Interviewer: The target is a bacterial gene transfer agent family protein.

Target sequence: MANKAKGIVKLNGDYSLRYTTNALVELEDAIGLTLPEILVRFERGGLGFKAIRTIVWAGLLHQFDNGDGTYDITQKEVGDLIDELGFEAVIEKAATALESAFPQSENKPNRETRRQGIEKN

Starting minibinder: LLAELLRMLEESGIESASLRILYSHLAKKAVRKLNKANTPEKKARVRAYLERERDEYRRKARETDDPDDRKSYELMAEMYERVLARV

In silico complex, binder last:
Amino acid sequence: MANKAKGIVKLNGDYSLRYTTNALVELEDAIGLTLPEILVRFERGGLGFKAIRTIVWAGLLHQFDNGDGTYDITQKEVGDLIDELGFEAVIEKAATALESAFPQSENKPNRETRRQGIEKN
Amino acid sequence: LLAELLRMLEESGIESASLRILYSHLAKKAVRKLNKANTPEKKARVRAYLERERDEYRRKARETDDPDDRKSYELMAEMYERVLARV
């Protein structure tokens, strides 16, 4: 098991992504959408660069927590980090971390074939 | 002290965003811990923390074959040494 702490994903030797409850609150506040809406749009490629940078930013907050409700990393710094580490690589790792912190459940509006609900009462 | 540590980063010539972000964060954290250490017991814990971090970066500097990584690790270790001198 590479990661049992729900979504810790290493970017490199110095940075990791983790979507804690506080990170998810910050993410919703910064984007202005609910987490389900963010996830659907992120999966479908419907988010702009600002929102994508904010997703990465939220994933880094656990590592930059000042302990007083503020965080020691800015959106600009996250942009610079993404530019250095590679946009596609960082976004792929963010998607992995975000999905593992939020296990697939029935709270998504998916209409996939159910395991047994269509037959029963 | 923080201004001195940040000046050391600028003088290093390191341009990597990831290294500059990490160094600045670690320097701020170290200075905050130093500033909150107002009892002998807290000072002892801060000293141990700083020594462990300094020694870890010195070890990384010795073990790496990459001169850019070595420069960065040596800068981190020097940062912790400067804070340690103020404990």

All structures and binding effects here are computed estimates, untested by experiment.

Would you expect L22->G with R32->Y, in the binder's second helix, to loosen its hold?

Designer: Yes, the predicted hold loosens, and no reliable pose emerges. L22 lies against the target's D14 and makes a backbone hydrogen bond with its Y15, while R32 only grazes the target's N66. Glycine removes a packing side chain and may weaken the helix, but either mutation could be responsible. The starting design remains the reference.

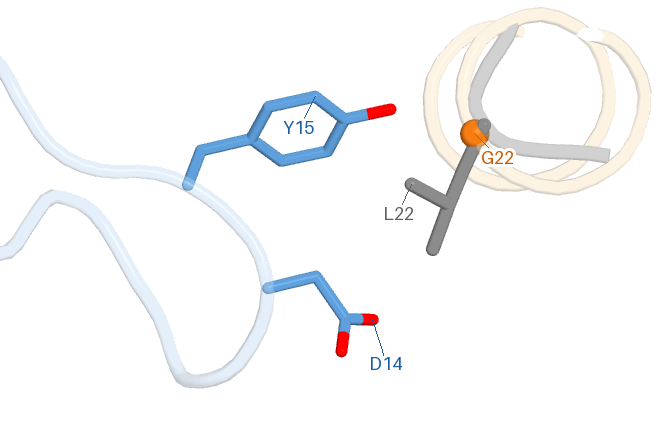
L22->G beside target D14 and Y15, with the old side chain gray, the new one orange and target residues blue. Only one of the repeated predictions is pictured each time, with dashes for its possible hydrogen bonds; some don't hold up in repeat predictions, and the text doesn't count them.

Interviewer: Is predicted binding better after S18->P with L22->F, or not?

Designer: It's far worse, with no dependable pose. The binder's S18 hydrogen-bonds through its backbone to target Y15 and E84, and through its hydroxyl to E84. Proline has neither that hydroxyl nor a backbone NH, and phenylalanine adds bulk nearby.

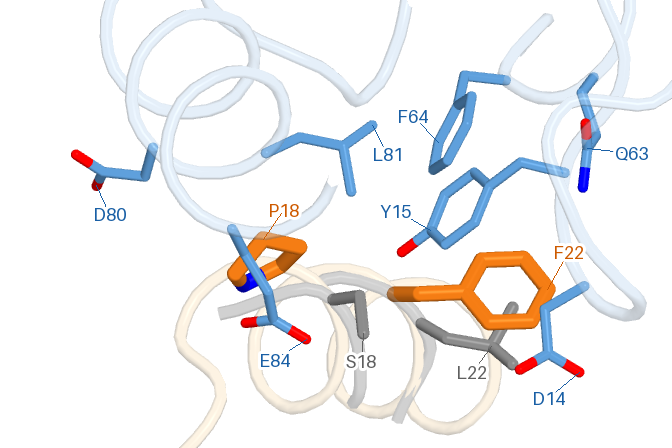
S18->P and L22->F overlaid on the reference pose, near target D14, Y15, F64 and E84.

Interviewer: Does modelled binding get worse or better with K28->L?

Designer: Much worse, most likely. K28, further along the same helix, forms a salt bridge with D72 in a target loop. Leucine cannot, and this mutation alone leaves the pose uncertain, suggesting that the charge pair matters.

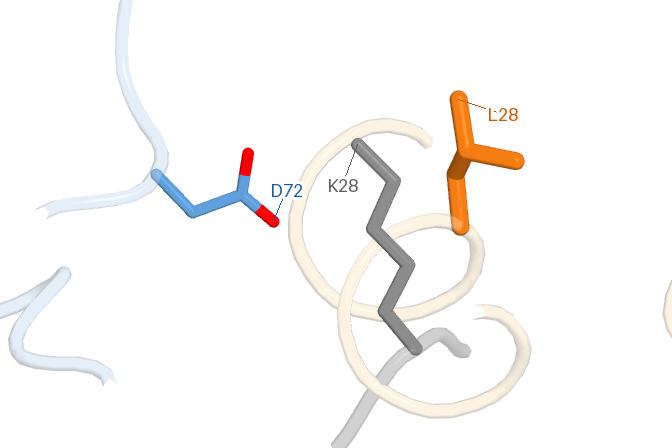
K28->L beside target D72.

Interviewer: Sort A17->M with S18->T into a bin: stronger binder, weaker binder, or no change.

Designer: A much weaker binder is predicted, without a settled pose. The binder's A17 rests on target D80 and makes a backbone hydrogen bond to E84. Methionine is longer, and threonine keeps a hydroxyl but adds a branch, so either might crowd this spot.

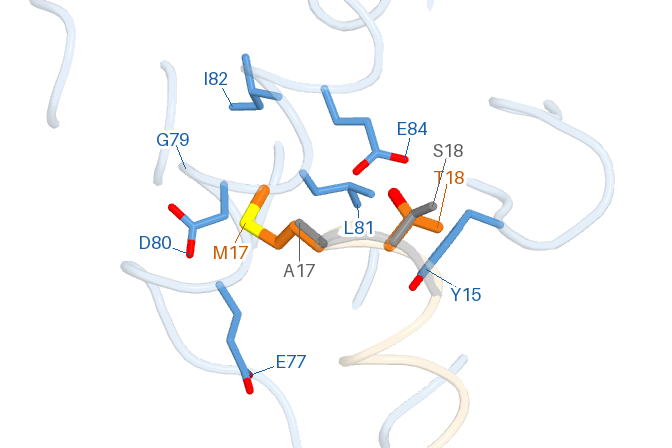
A17->M and S18->T overlaid on the reference pose, near target Y15, D80 and E84.

Interviewer: Characterise the effect of S18->Y with L22->A.

Designer: Very unfavourable in the prediction, with no trustworthy pose. Tyrosine puts a large ring where serine meets target Y15 and E84, while alanine trims the side chain covering target D14. Their effects can't be separated.

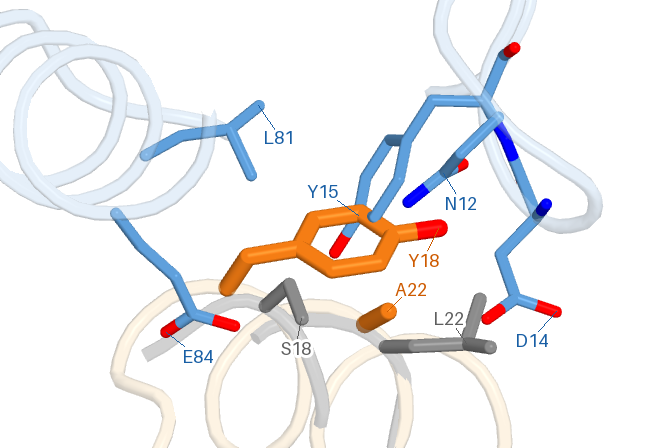
S18->Y and L22->A overlaid on the reference pose, near target D14, Y15 and E84.

Interviewer: What about A17->P with K28->R? Worth it?

Designer: Probably, yes. A gain in binding is predicted, and this becomes the reference. P17 still rests on target D80, though the backbone bond to E84 goes. R28 keeps the salt bridge to target D72, and the binder's H25 now packs against that aspartate too. Proline may steady the start of the helix, but neither mutation can take the credit alone.

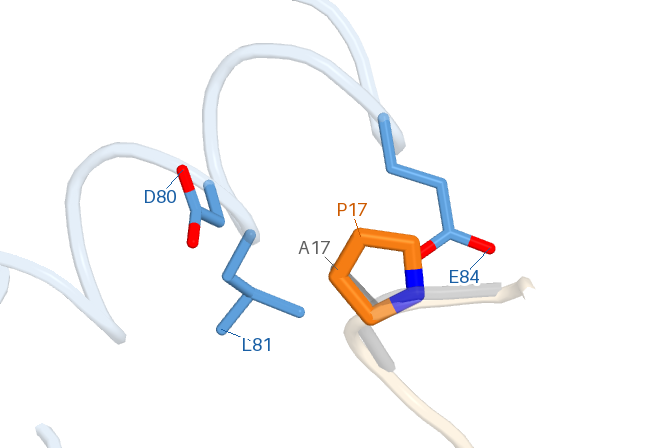
A17->P beside target D80, L81 and E84.

Interviewer: Would you expect S16->G with R28->Q to loosen the hold?

Designer: Yes, greatly, in the model, and no clear pose remains. Glycine removes the hydroxyl with which S16, in the loop before the second helix, bonds to target E84. Glutamine removes the charge facing target D72.

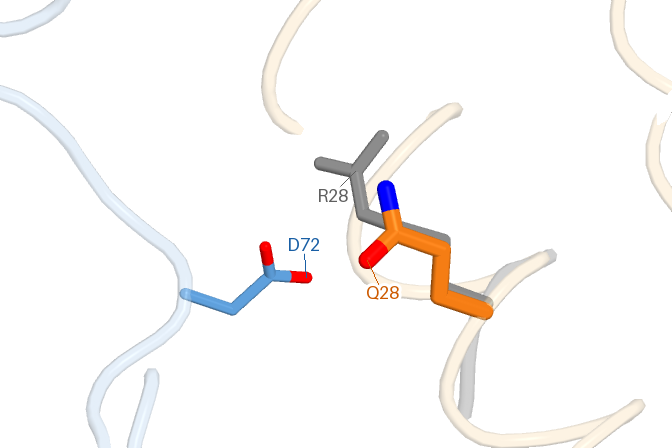
R28->Q overlaid on the reference pose, beside target D72.

Interviewer: Is predicted binding better after L22->Y with H25->Y, or not?

Designer: Far worse, and the placement is unreliable. The binder's H25 sits against target F64 and D72 and hydrogen-bonds to D72. Tyrosine may be too long to reproduce that, or too bulky to replace L22 beside target Y15.

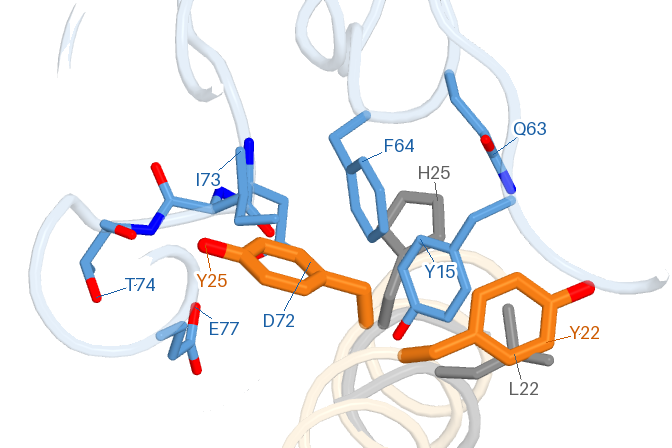
L22->Y and H25->Y overlaid on the reference pose, near target Y15, F64 and D72.

Interviewer: Does modelled binding get worse or better with S18->H?

Designer: Worse, most likely. Histidine keeps the backbone bonds to target Y15 and E84 and adds hydrogen bonds to target N12 and D14, while the binder's K60 gains a salt bridge to D14. But the side-chain bond to E84 disappears, and I infer that it outweighs those additions.

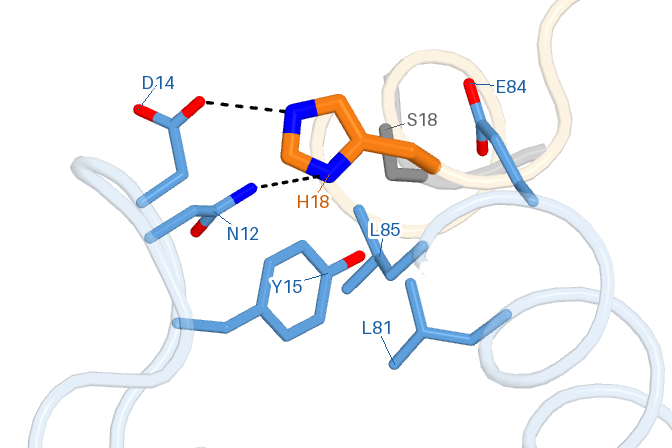
S18->H among target N12, D14, Y15 and E84.

Interviewer: Which bin for K43->R with D66->N: stronger, weaker, or no change?

Designer: Stronger, by prediction, so both carry into a new reference. Neither position, in the binder's third helix and a loop respectively, touches the target steadily before or after. Elsewhere, the binder's K60 gains a hydrogen bond to the backbone of target G13 and a salt bridge to D14. The contacts don't explain how the mutations cause that.

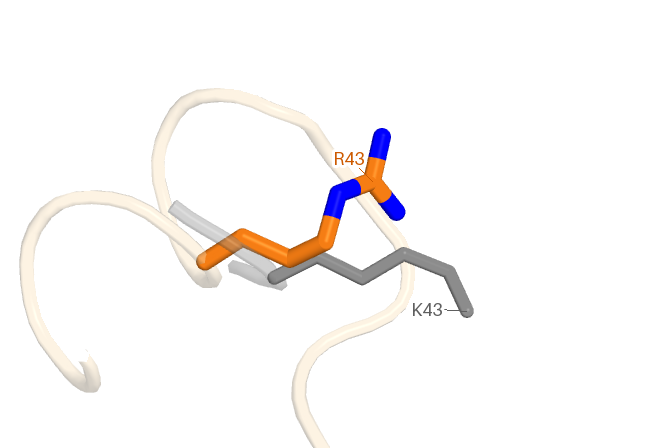
K43->R, with no target residue close enough to draw.

Interviewer: Characterise the effect of P17->A with R28->K.

Designer: Strongly unfavourable: predicted binding suffers. Alanine regains its backbone bond to target E84 and lysine still pairs with target D72, but the binder's Y73 loses its hydrogen bond and packing with target D14. The local contacts don't account for so large a drop, though it supports keeping proline and arginine together.

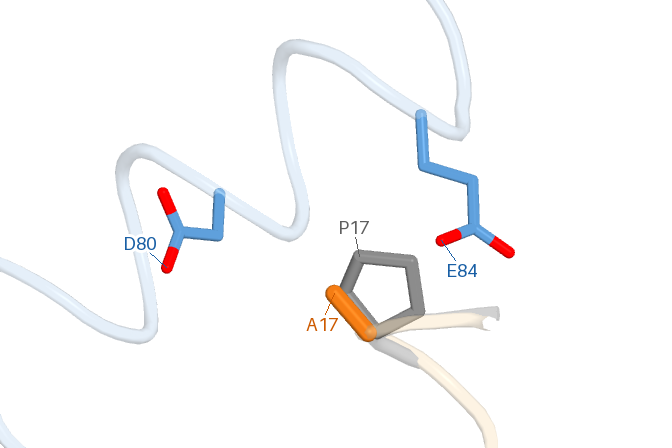
P17->A beside target D80 and E84.

Interviewer: Is P17->Y with R32->M worth it?

Designer: Probably not; binding is predicted to fall steeply, with no credible pose. Tyrosine replaces a compact ring against target D80 with a large one. Methionine cannot keep the hydrogen bond that R32 makes to the target's N66 in this reference.

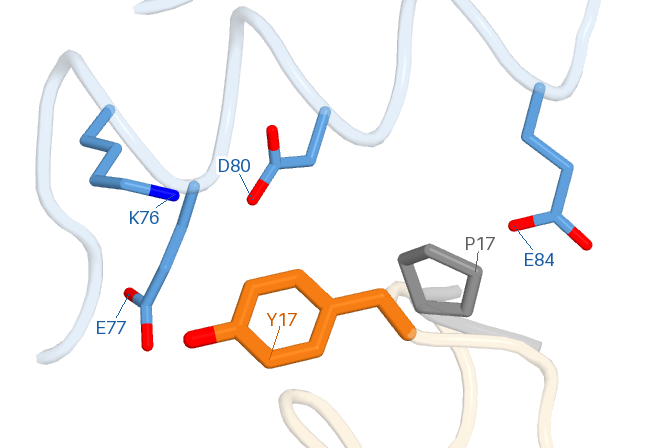
P17->Y overlaid on the reference pose, near target K76, E77, D80 and E84.

Interviewer: Would you expect I21->H with R28->N to loosen the hold?

Designer: Yes, the modelled hold is far looser and the pose uncertain. The binder's I21 nestles against target F64 and E77, where a polar ring may fit poorly. Asparagine, like leucine and glutamine earlier, offers target D72 no positive charge.

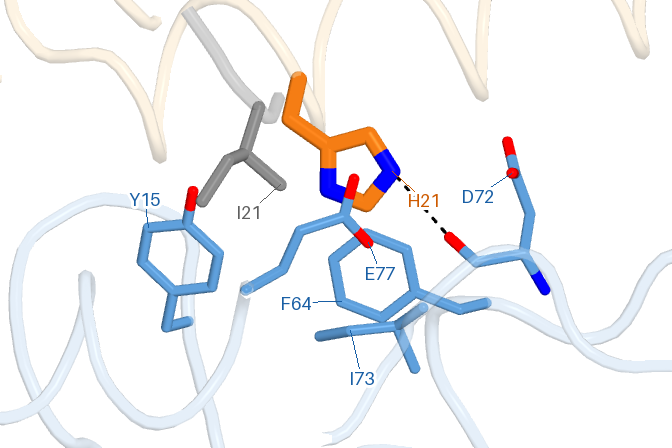
I21->H among target Y15, F64, D72, I73 and E77.

Interviewer: Is predicted binding better after P17->A with S18->A, or not?

Designer: Much worse, with no convincing pose. The mutant gives up both the proline against target D80 and the hydroxyl that bonds to target E84. Small size alone doesn't seem to be enough here.

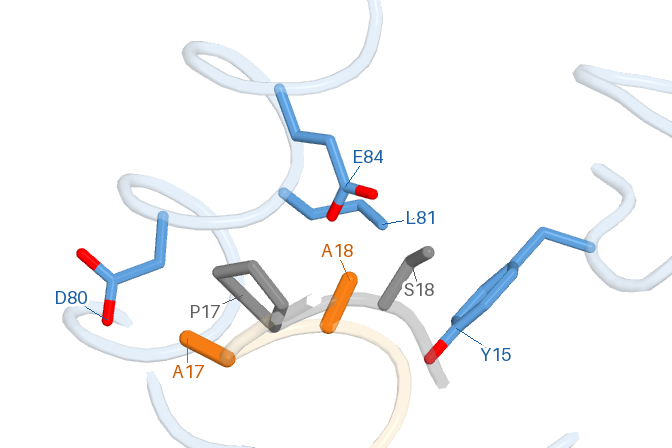
P17->A and S18->A overlaid on the reference pose, near target Y15, D80 and E84.

Interviewer: Does modelled binding get worse or better with Y73->R?

Designer: Worse, most likely. Y73, in the binder's fourth helix, packs against target D14 and hydrogen-bonds to it. Arginine makes a salt bridge instead, but the binder's K60 loses its links to target G13 and D14. The two positive side chains may be competing.

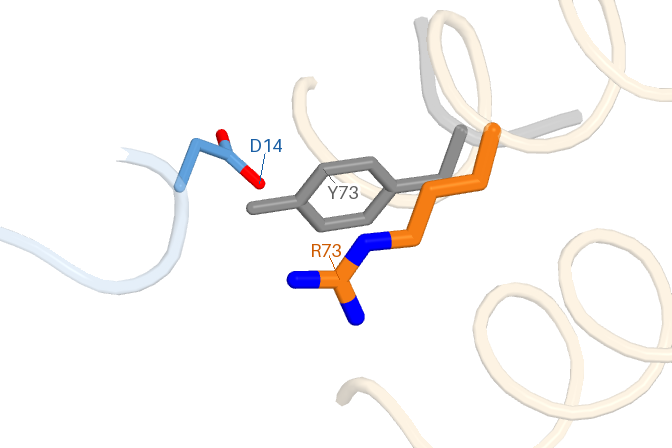
Y73->R beside target D14.

Interviewer: Which bin for S18->A with K33->Y: stronger, weaker, or no change?

Designer: Far weaker, as computed, and without a reliable pose. The binder's K33 has no lasting target contact, so suspicion falls on losing the serine's bond to target E84, although this mutant doesn't isolate it.

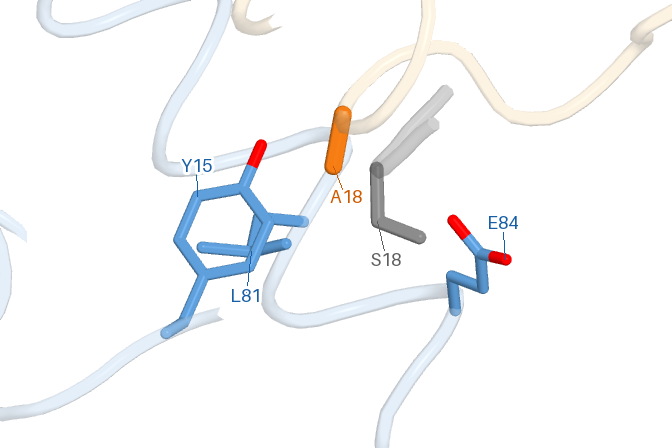
S18->A overlaid on the reference pose, near target Y15, L81 and E84.

Interviewer: Characterise the effect of L19->K.

Designer: Favourable: predicted binding improves, making this the reference. Leucine, in the second helix, only brushes target D14, whereas lysine forms a salt bridge with it. The binder's Y23 gains a hydrogen bond to D14, S18 now packs against target L81, and L22 against target F64. The binder's K60 and Y73 lose their contacts with D14, but K60 keeps its bond to target G13. The aspartate seems better served from the main binding helix.

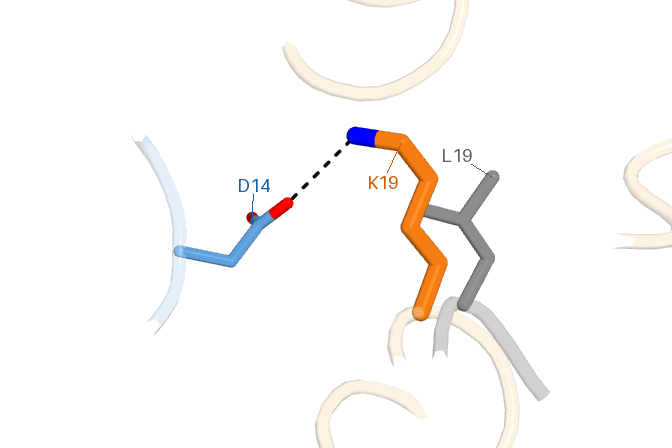
L19->K beside target D14.

Interviewer: Which design is best overall?

Designer: That one, carrying A17->P, L19->K, K28->R, K43->R and D66->N. It is predicted to bind far better than the start, with a confidently modelled interface.

Final sequence: LLAELLRMLEESGIESPSKRILYSHLARKAVRKLNKANTPEKRARVRAYLERERDEYRRKARETDNPDDRKSYELMAEMYERVLARV

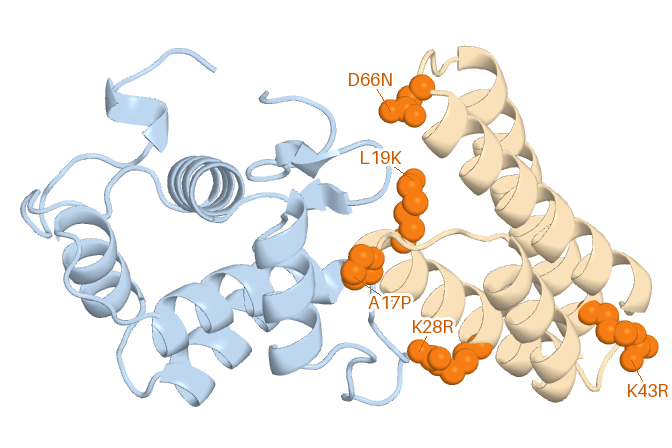
The final complex, with the target pale blue, the binder pale orange and side chains that differ from the start as orange spheres.

Interviewer: What does this target want from a binder?

Designer: The predictions favour a helix that answers the target's acidic residues: K19 and Y23 facing D14, H25 and R28 facing D72, and the hydroxyls of S16 and S18 facing E84. They favour proline at binder position 17, judged together with R28. The binder's I21 and L22 supply nonpolar packing around target F64 and Y15, though neither is varied alone.

They disfavour neutralising binder position 28, replacing S18, and mutants that put aromatic rings at positions 17, 21 or 22. Extra hydrogen bonds or salt bridges can be a poor trade when they displace existing ones, as S18->H and Y73->R suggest. The binder's D69 still lies near target D14, a possible repulsion that remains unexplored.